# Fitting an antibody to a DUF1844 protein

An arginine juts from a helix of the target, a DUF1844 domain-containing protein from Bacteria candidate phyla. Aspartates and a phenylalanine follow it along the helix, beside a leucine-rich patch.

The target sequence: MGEPEQERTDESSAGPFSALVLMLGTTALVHLGAAPDPGSGETKVNLGQAKQVIDLLEVLQVKTAGNLTAAESRMLDDLLFDLRMRYLEAGKRA

The starting antibody Fv: VH: EVQLVQSGAEVKKPGESLKISCKGSGYTFTYVYIGWVRQMPGKGLEWMGDINFYRLNAYYSEKFKVQVTISADKSISTAYLQWSSLKASDTAMYYCARNAGGSASIFAYWGQGTLVTVSS VL: DIVMTQTPLSLSVTPGQPASISCRSSQSVDLLGFGTYLHWYLQKPGQSPQLLIYEASNRFEGVPDRFSGSGSGTDFTLKISRVEAEDVGVYYCMQGLQSPYTFGQGTKVEIK

This is the structural model for those sequences.
Amino acid sequence: MGEPEQERTDESSAGPFSALVLMLGTTALVHLGAAPDPGSGETKVNLGQAKQVIDLLEVLQVKTAGNLTAAESRMLDDLLFDLRMRYLEAGKRA
Amino acid sequence: EVQLVQSGAEVKKPGESLKISCKGSGYTFTYVYIGWVRQMPGKGLEWMGDINFYRLNAYYSEKFKVQVTISADKSISTAYLQWSSLKASDTAMYYCARNAGGSASIFAYWGQGTLVTVSS
Amino acid sequence: DIVMTQTPLSLSVTPGQPASISCRSSQSVDLLGFGTYLHWYLQKPGQSPQLLIYEASNRFEGVPDRFSGSGSGTDFTLKISRVEAEDVGVYYCMQGLQSPYTFGQGTKVEIK
Repeated sequence: MGEPEQERTDESSAGPFSALVLMLGTTALVHLGAAPDPGSGETKVNLGQAKQVIDLLEVLQVKTAGNLTAAESRMLDDLLFDLRMRYLEAGKRA
Repeated sequence: EVQLVQSGAEVKKPGESLKISCKGSGYTFTYVYIGWVRQMPGKGLEWMGDINFYRLNAYYSEKFKVQVTISADKSISTAYLQWSSLKASDTAMYYCARNAGGSASIFAYWGQGTLVTVSS
Repeated sequence: DIVMTQTPLSLSVTPGQPASISCRSSQSVDLLGFGTYLHWYLQKPGQSPQLLIYEASNRFEGVPDRFSGSGSGTDFTLKISRVEAEDVGVYYCMQGLQSPYTFGQGTKVEIK
């Protein structure tokens, strides 16, 4: 890569993969009641939908194993970790 | 209460190997990260890497990636930092730290530190 | 790497007076929907670091309310409303958004 630190990988700039991960991650947050639904404006917990999106991210993690930059792999792992913890906490309140 | 107890101080010669440990207690083991932070004499803090106990995924600062291995043994709640060949420039205090909550980067609990001295 | 820059690097404070430490990141440490990945630590003389503030503004349990954090994006501030003798040490900001996690250079706070 052309920038001084050339593994232009995860230099904070969102590549398409990171954008996909974040889009799915924020969708899961909506279903966990951590953000309002962009369509309705409501904040509601839907654990079934949250689990489905988390499962999609897990599938993505498996299918991309060995093909991610270190930063991409780290972002995905950290977001899944955060979402799983939020899911467990939301389940205690349900 | 959450406690992290590190292995004792080490005095080594260049070229020797070393494995230091960080044993956790007082928490549910499953969803934690343990990070390693170096502090060279008179200097600030440097994140070296961490390990996720849930999946045993280790992540490294590129600066340290070739020089150290981070590992863990879930059965005894212990993380490890290991050198295959120490250099004098590895002389430093090494801390382990555990995250709080769902964020891997909130280092809420710290070990007492392990002083590693490497000299001829 | 995200560079964290603290100012001042050293601060001498009369007991009971306020102190303020600035931390600037070379790029935003916010992640949409997930939070702000900026944390503050204190390392007292001869001790391990201890967490003071996480995610810019949240006091960790047991941290006195004279400590407060603020900021977003790239500009962050730690304030001590009334400095006490036990507050001496080196204060570090840290970003936890992007690997490698990085600390500021530290701000040494002393009582004069």

Numbering runs sequentially along each chain. That arginine, target Arg74, starts in a salt bridge with heavy-chain Asp50, while light-chain Phe34 lies against the leucines. Every structure and outcome here is a computed prediction, not a measurement. Each design is compared with the template, the best design so far.

## Heavy-chain tyrosine 31 to asparagine, light-chain glycine 33 to phenylalanine

This pair outperforms the start in silico and becomes the template. In CDR-L1, glycine only grazes target Leu29, whereas phenylalanine rests against target Thr26, Ala35 and Pro36. The CDR-H1 replacement gives up most of tyrosine's contact with target Phe81 and Met85. The newly covered surface may outweigh that loss, though neither replacement is tested alone.

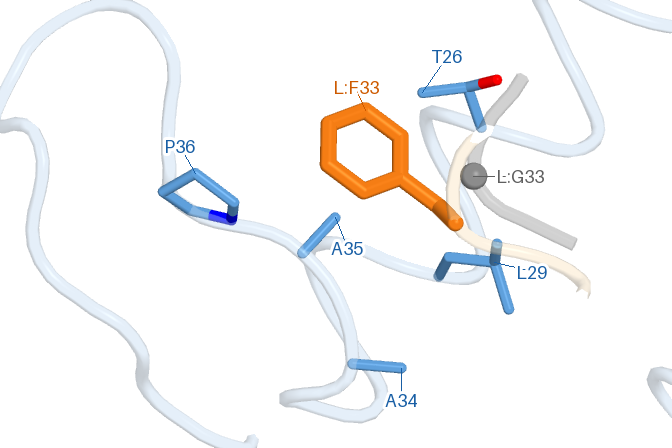
Light-chain glycine 33 (gray) to phenylalanine (orange), with target Thr26, Ala35 and Pro36 (blue). Only one of the repeated predictions is pictured each time, with dashes for its possible hydrogen bonds; only those that persist from model to model count as bonds in the text.

## Heavy-chain asparagine 99 to tyrosine

The calculation disfavors this replacement. Despite its size, the new CDR-H3 ring only brushes target Arg74 and Phe81, and heavy-chain Asn52 loses its hydrogen bond to target Asp77. The bulk may disturb neighboring loops.

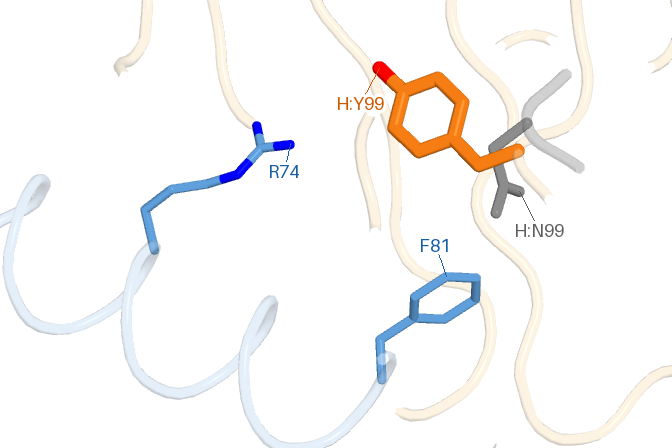
Heavy-chain asparagine 99 to tyrosine, beside target Arg74 and Phe81.

## Heavy-chain alanine 100 to tyrosine, light-chain serine 99 to isoleucine

The design comes out ahead in the prediction, and both replacements carry forward. In CDR-L3, isoleucine presses against target Arg74, which serine hardly reaches; arginine's hydrocarbon stem can suit a nonpolar partner. Heavy-chain position 100 makes no lasting target contact before or after, so its share is unexplained.

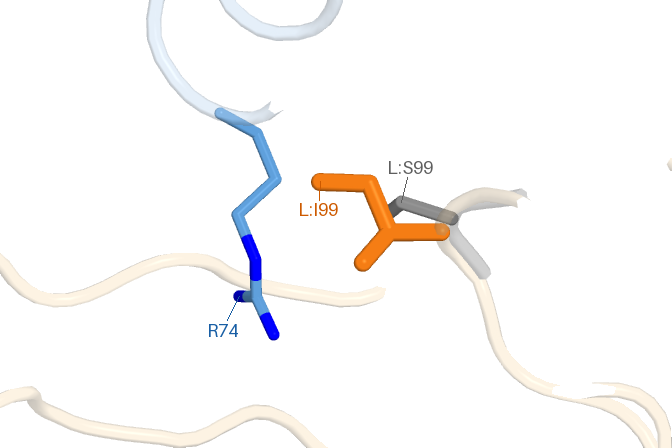
Light-chain serine 99 to isoleucine, beside target Arg74.

## Heavy-chain tyrosine 33 to methionine, light-chain phenylalanine 34 to leucine

Together these underperform badly in silico. Methionine keeps contact with target Phe81 but loses tyrosine's hydrogen bond to target Asp78. Leucine still meets target Leu29 and Leu79, but loses Gly25 and a backbone hydrogen bond to Arg86. The antibody also shifts, and either replacement could be responsible.

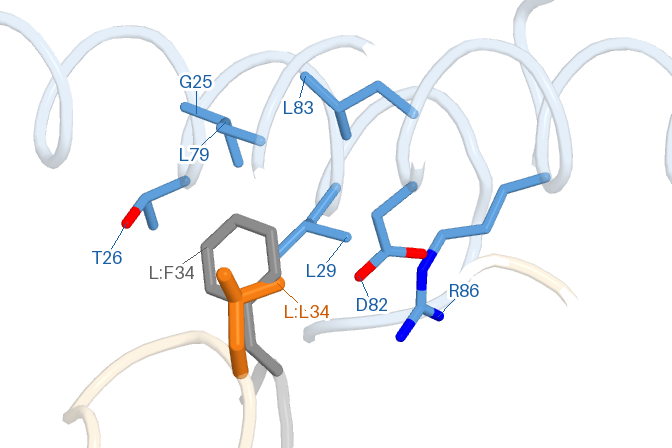
Light-chain phenylalanine 34 to leucine, among target Gly25, Leu29, Leu79 and Arg86.

## Heavy-chain serine 103 to arginine, light-chain isoleucine 99 to serine

The prediction is about level, so the template stays. The new arginine forms a salt bridge with target Asp82 but approaches the like charge of target Arg86. Serine relinquishes close contact with target Arg74, while light-chain Tyr101 regains it. Gains and losses may cancel.

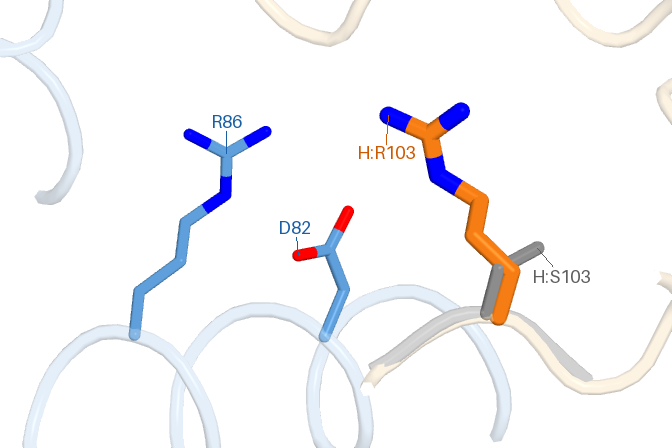
Heavy-chain serine 103 to arginine, near target Asp82 and Arg86.

## Light-chain tyrosine 101 to leucine

Favored by the calculation, this design becomes the template. Leucine surrenders tyrosine's hydrogen bond to target Arg74, but heavy-chain Ser105 now supplies one, and light-chain Ile99 extends its contact to target Ala70 and Ala71. A smaller CDR-L3 side chain seems to let its neighbors settle against the helix.

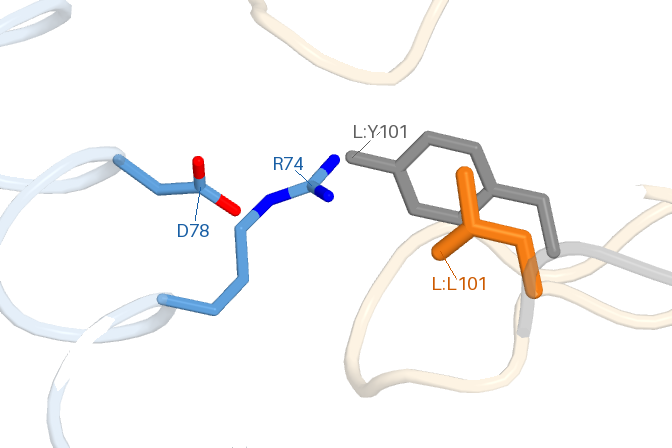
Light-chain tyrosine 101 to leucine, near target Arg74 and Asp78.

## Heavy-chain tyrosine 59 to arginine, light-chain phenylalanine 34 to tyrosine

This pair falls far behind in the prediction. In the template, heavy-chain Tyr59 lies along target Ser73, Arg74 and Asp77, hydrogen bonding to the serine and aspartate. The variant cannot be placed reliably, so its contacts are unknown. Positive charge near target Arg74 and a hydroxyl among the target's leucines are both plausible liabilities.

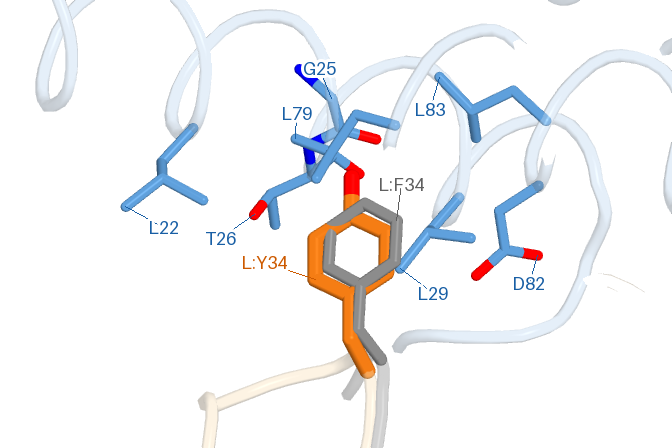
Light-chain phenylalanine 34 to tyrosine, overlaid on the template's pose near target Leu29, Leu79 and Leu83.

## Heavy-chain asparagine 99 to lysine and serine 103 to methionine

The calculation strongly disfavors this design. Lysine trades asparagine's contact with target Phe81 for a salt bridge to target Asp78, close to the positive Arg74. Methionine reaches target Asp78 and Leu79, but the antibody moves and CDR-H2 loses hydrogen bonds. The new contacts apparently cannot repay the disruption.

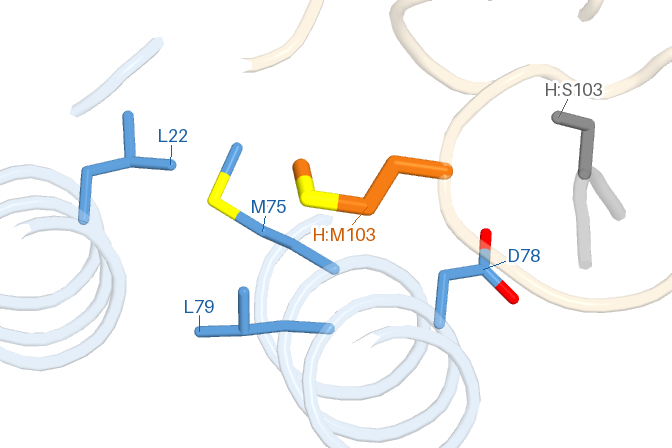
Heavy-chain serine 103 to methionine near target Asp78 and Leu79, with the template overlaid on the new pose.

## Heavy-chain asparagine 99 to glycine

Glycine underperforms the template in silico. This position's contact with target Phe81 disappears, as do hydrogen bonds from heavy-chain Asn52 and Ser105 to target Asp77 and Arg74. Since larger residues also fare poorly, asparagine's modest size and neutral polarity may fit this spot.

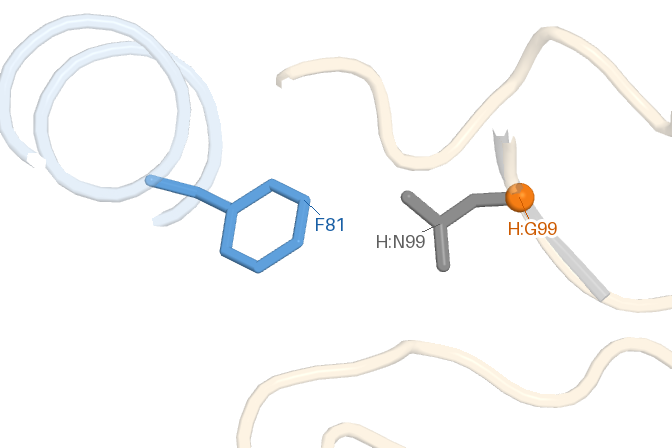
Heavy-chain asparagine 99 to glycine, beside target Phe81.

## Heavy-chain tyrosine 33 to isoleucine and serine 103 to leucine

The calculation finds little difference, and neither replacement is kept. Isoleucine preserves contact with target Phe81 without the hydrogen bond to target Asp78. Leucine, like serine before it, merely skims Phe81, so its extra nonpolar surface appears unused.

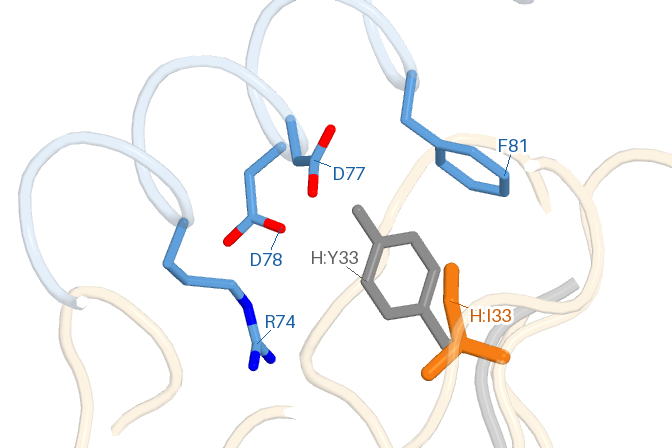
Heavy-chain tyrosine 33 to isoleucine, near target Asp78 and Phe81.

## Heavy-chain asparagine 31 to tyrosine, light-chain isoleucine 99 to serine

Restoring these starting residues puts the design far behind in the prediction. Tyrosine gains contact with target Phe81, Arg84 and Met85, but serine abandons isoleucine's fit against target Ala70, Ala71 and Arg74. An earlier pair tolerates this serine, perhaps because isoleucine covers less in that template or the accompanying arginine compensates. Tyrosine may also contribute to the drop.

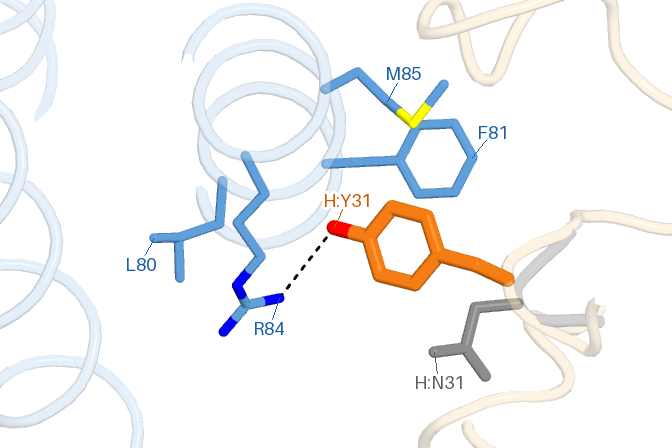
Heavy-chain asparagine 31 to tyrosine, near target Phe81, Arg84 and Met85.

## Heavy-chain asparagine 57 to lysine and alanine 104 to histidine

This combination is disfavored by the calculation. Histidine hydrogen bonds to target Asp78, which alanine only grazes. Lysine, however, loses asparagine's hydrogen bond to target Asp77 and forms no salt bridge in return. Opposite charges help most when geometry brings them together.

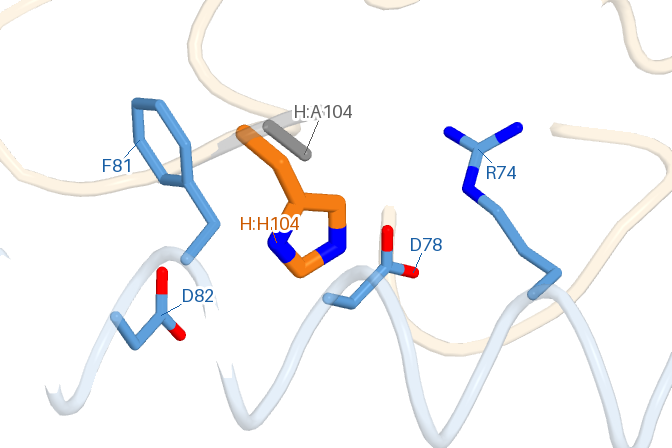
Heavy-chain alanine 104 to histidine, near target Arg74, Asp78 and Phe81.

## Light-chain leucine 31 to phenylalanine

The larger side chain comes out behind in the prediction. It keeps leucine's contact with target Leu22 and adds target Met75, both reasonable partners for a ring. The contacts do not explain the result.

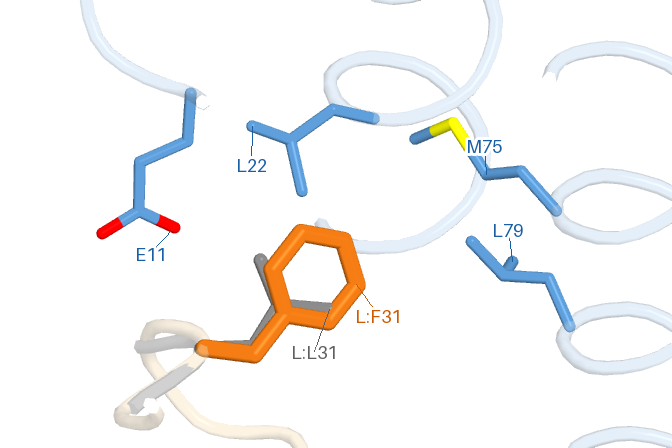
Light-chain leucine 31 to phenylalanine, near target Leu22 and Met75.

## Heavy-chain tyrosine 33 to isoleucine

Alone, this replacement roughly ties the template in silico and is not kept. Contact with target Phe81 again survives while the hydrogen bond to target Asp78 goes, suggesting that bond is dispensable. This casts suspicion on light-chain Leu34 in the earlier methionine pairing, though methionine may behave differently from isoleucine.

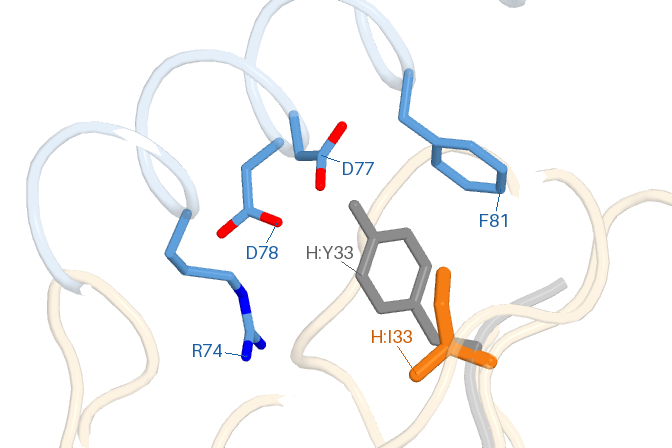
Heavy-chain tyrosine 33 to isoleucine, with target Arg74, Asp77, Asp78 and Phe81.

## Heavy-chain serine 103 to phenylalanine

In silico, this design underperforms. The ring engages target Phe81 no more than serine does, while heavy-chain Phe29 loses contact with target Met85 and light-chain Phe34 with target Asp82. The cost may be indirect.

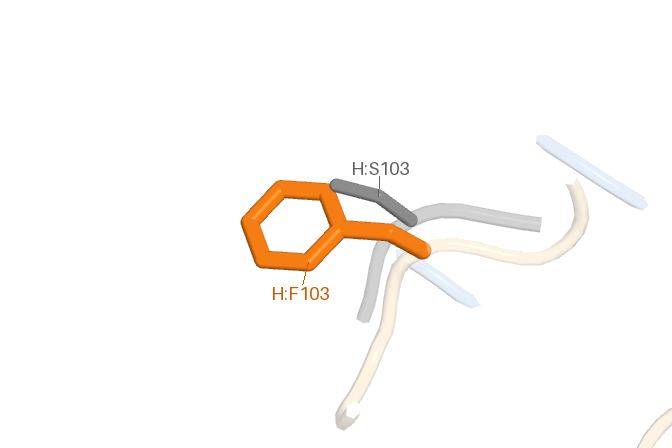
Heavy-chain serine 103 to phenylalanine, with no target residue near enough to draw.

## Heavy-chain arginine 55 to tyrosine, light-chain phenylalanine 34 to glycine

The pair is heavily disfavored by the calculation. Tyrosine keeps contact with target Gln61 and adds Leu80, but forfeits the salt bridge to Asp77. Glycine leaves the target's leucine patch uncovered, and light-chain Phe33 loses target Ala35 and Pro36. Both replacements could be costly.

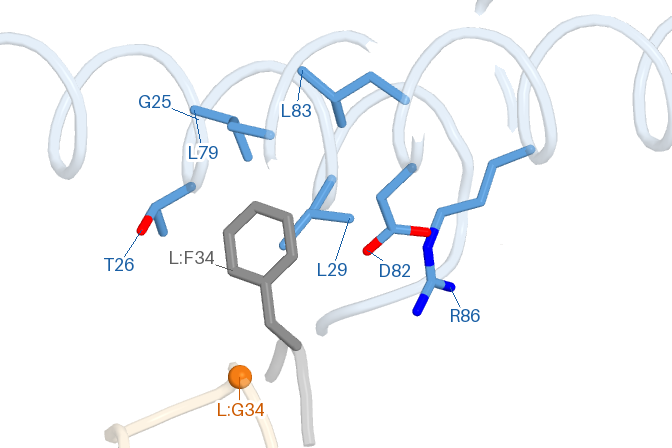
Light-chain phenylalanine 34 to glycine, among target Leu29, Leu79 and Leu83.

## Heavy-chain glycine 102 to tyrosine

This design comes out behind the template in the prediction. Where glycine makes only glancing contact, tyrosine lies against target Asp82, Met85, Arg86 and Glu89, hydrogen bonding to the glutamate. These gains leave the outcome unexplained, although CDR-H3 may need glycine's flexibility.

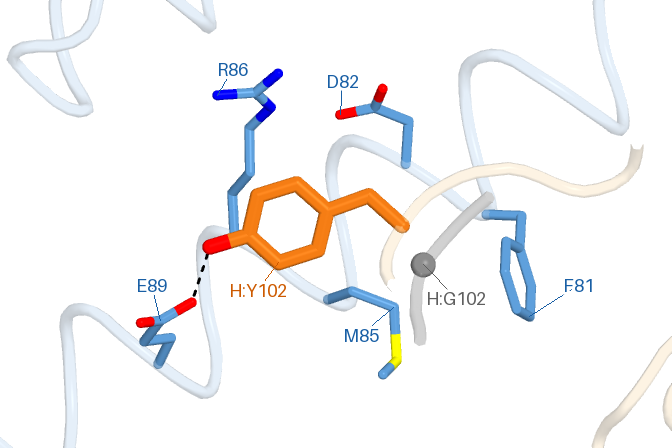
Heavy-chain glycine 102 to tyrosine, near target Asp82, Met85, Arg86 and Glu89.

## What this target wants

The best design, far ahead of the start in the prediction, carries heavy-chain Asn31 and Tyr100 with light-chain Phe33, Ile99 and Leu101.

Its sequence: VH: EVQLVQSGAEVKKPGESLKISCKGSGYTFTNVYIGWVRQMPGKGLEWMGDINFYRLNAYYSEKFKVQVTISADKSISTAYLQWSSLKASDTAMYYCARNYGGSASIFAYWGQGTLVTVSS VL: DIVMTQTPLSLSVTPGQPASISCRSSQSVDLLFFGTYLHWYLQKPGQSPQLLIYEASNRFEGVPDRFSGSGSGTDFTLKISRVEAEDVGVYYCMQGLQIPLTFGQGTKVEIK

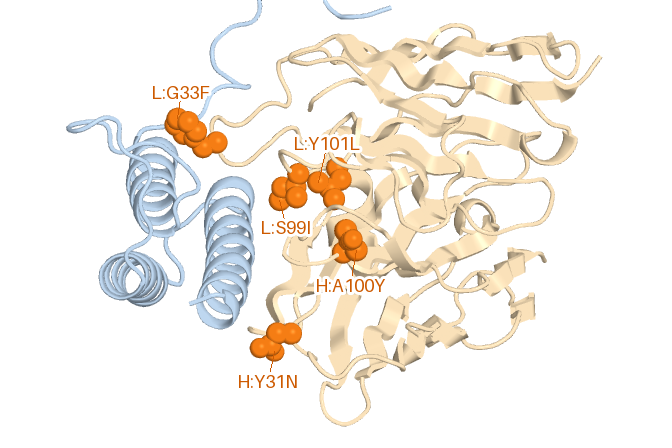
The final complex, with the target pale blue, the antibody pale orange and replaced side chains as orange spheres.

The predictions favor a nonpolar light-chain surface: Phe34 on the target's leucine patch, Phe33 against target Ala35 and Pro36, and Ile99 beside target Ala70, Ala71 and Arg74. Leucine is preferred to the rings tried at light-chain positions 31 and 101.

The heavy chain supplies the modelled polar network. Its Asp50 and Ser105 meet target Arg74, while its Asn52, Arg55, Asn57 and Tyr59 offer hydrogen bonds or positive charge to target Asp77. Beside target Phe81, the calculation favors asparagine at heavy-chain position 99 and accepts tyrosine or isoleucine at heavy-chain position 33.

The predictions discourage rings at heavy-chain positions 99, 102 and 103. On evidence from paired replacements only, they also argue against replacing light-chain Phe34, thinning the network around target Asp77, or adding positive charge near target Arg74. Extra contact alone is no guarantee of better predicted binding.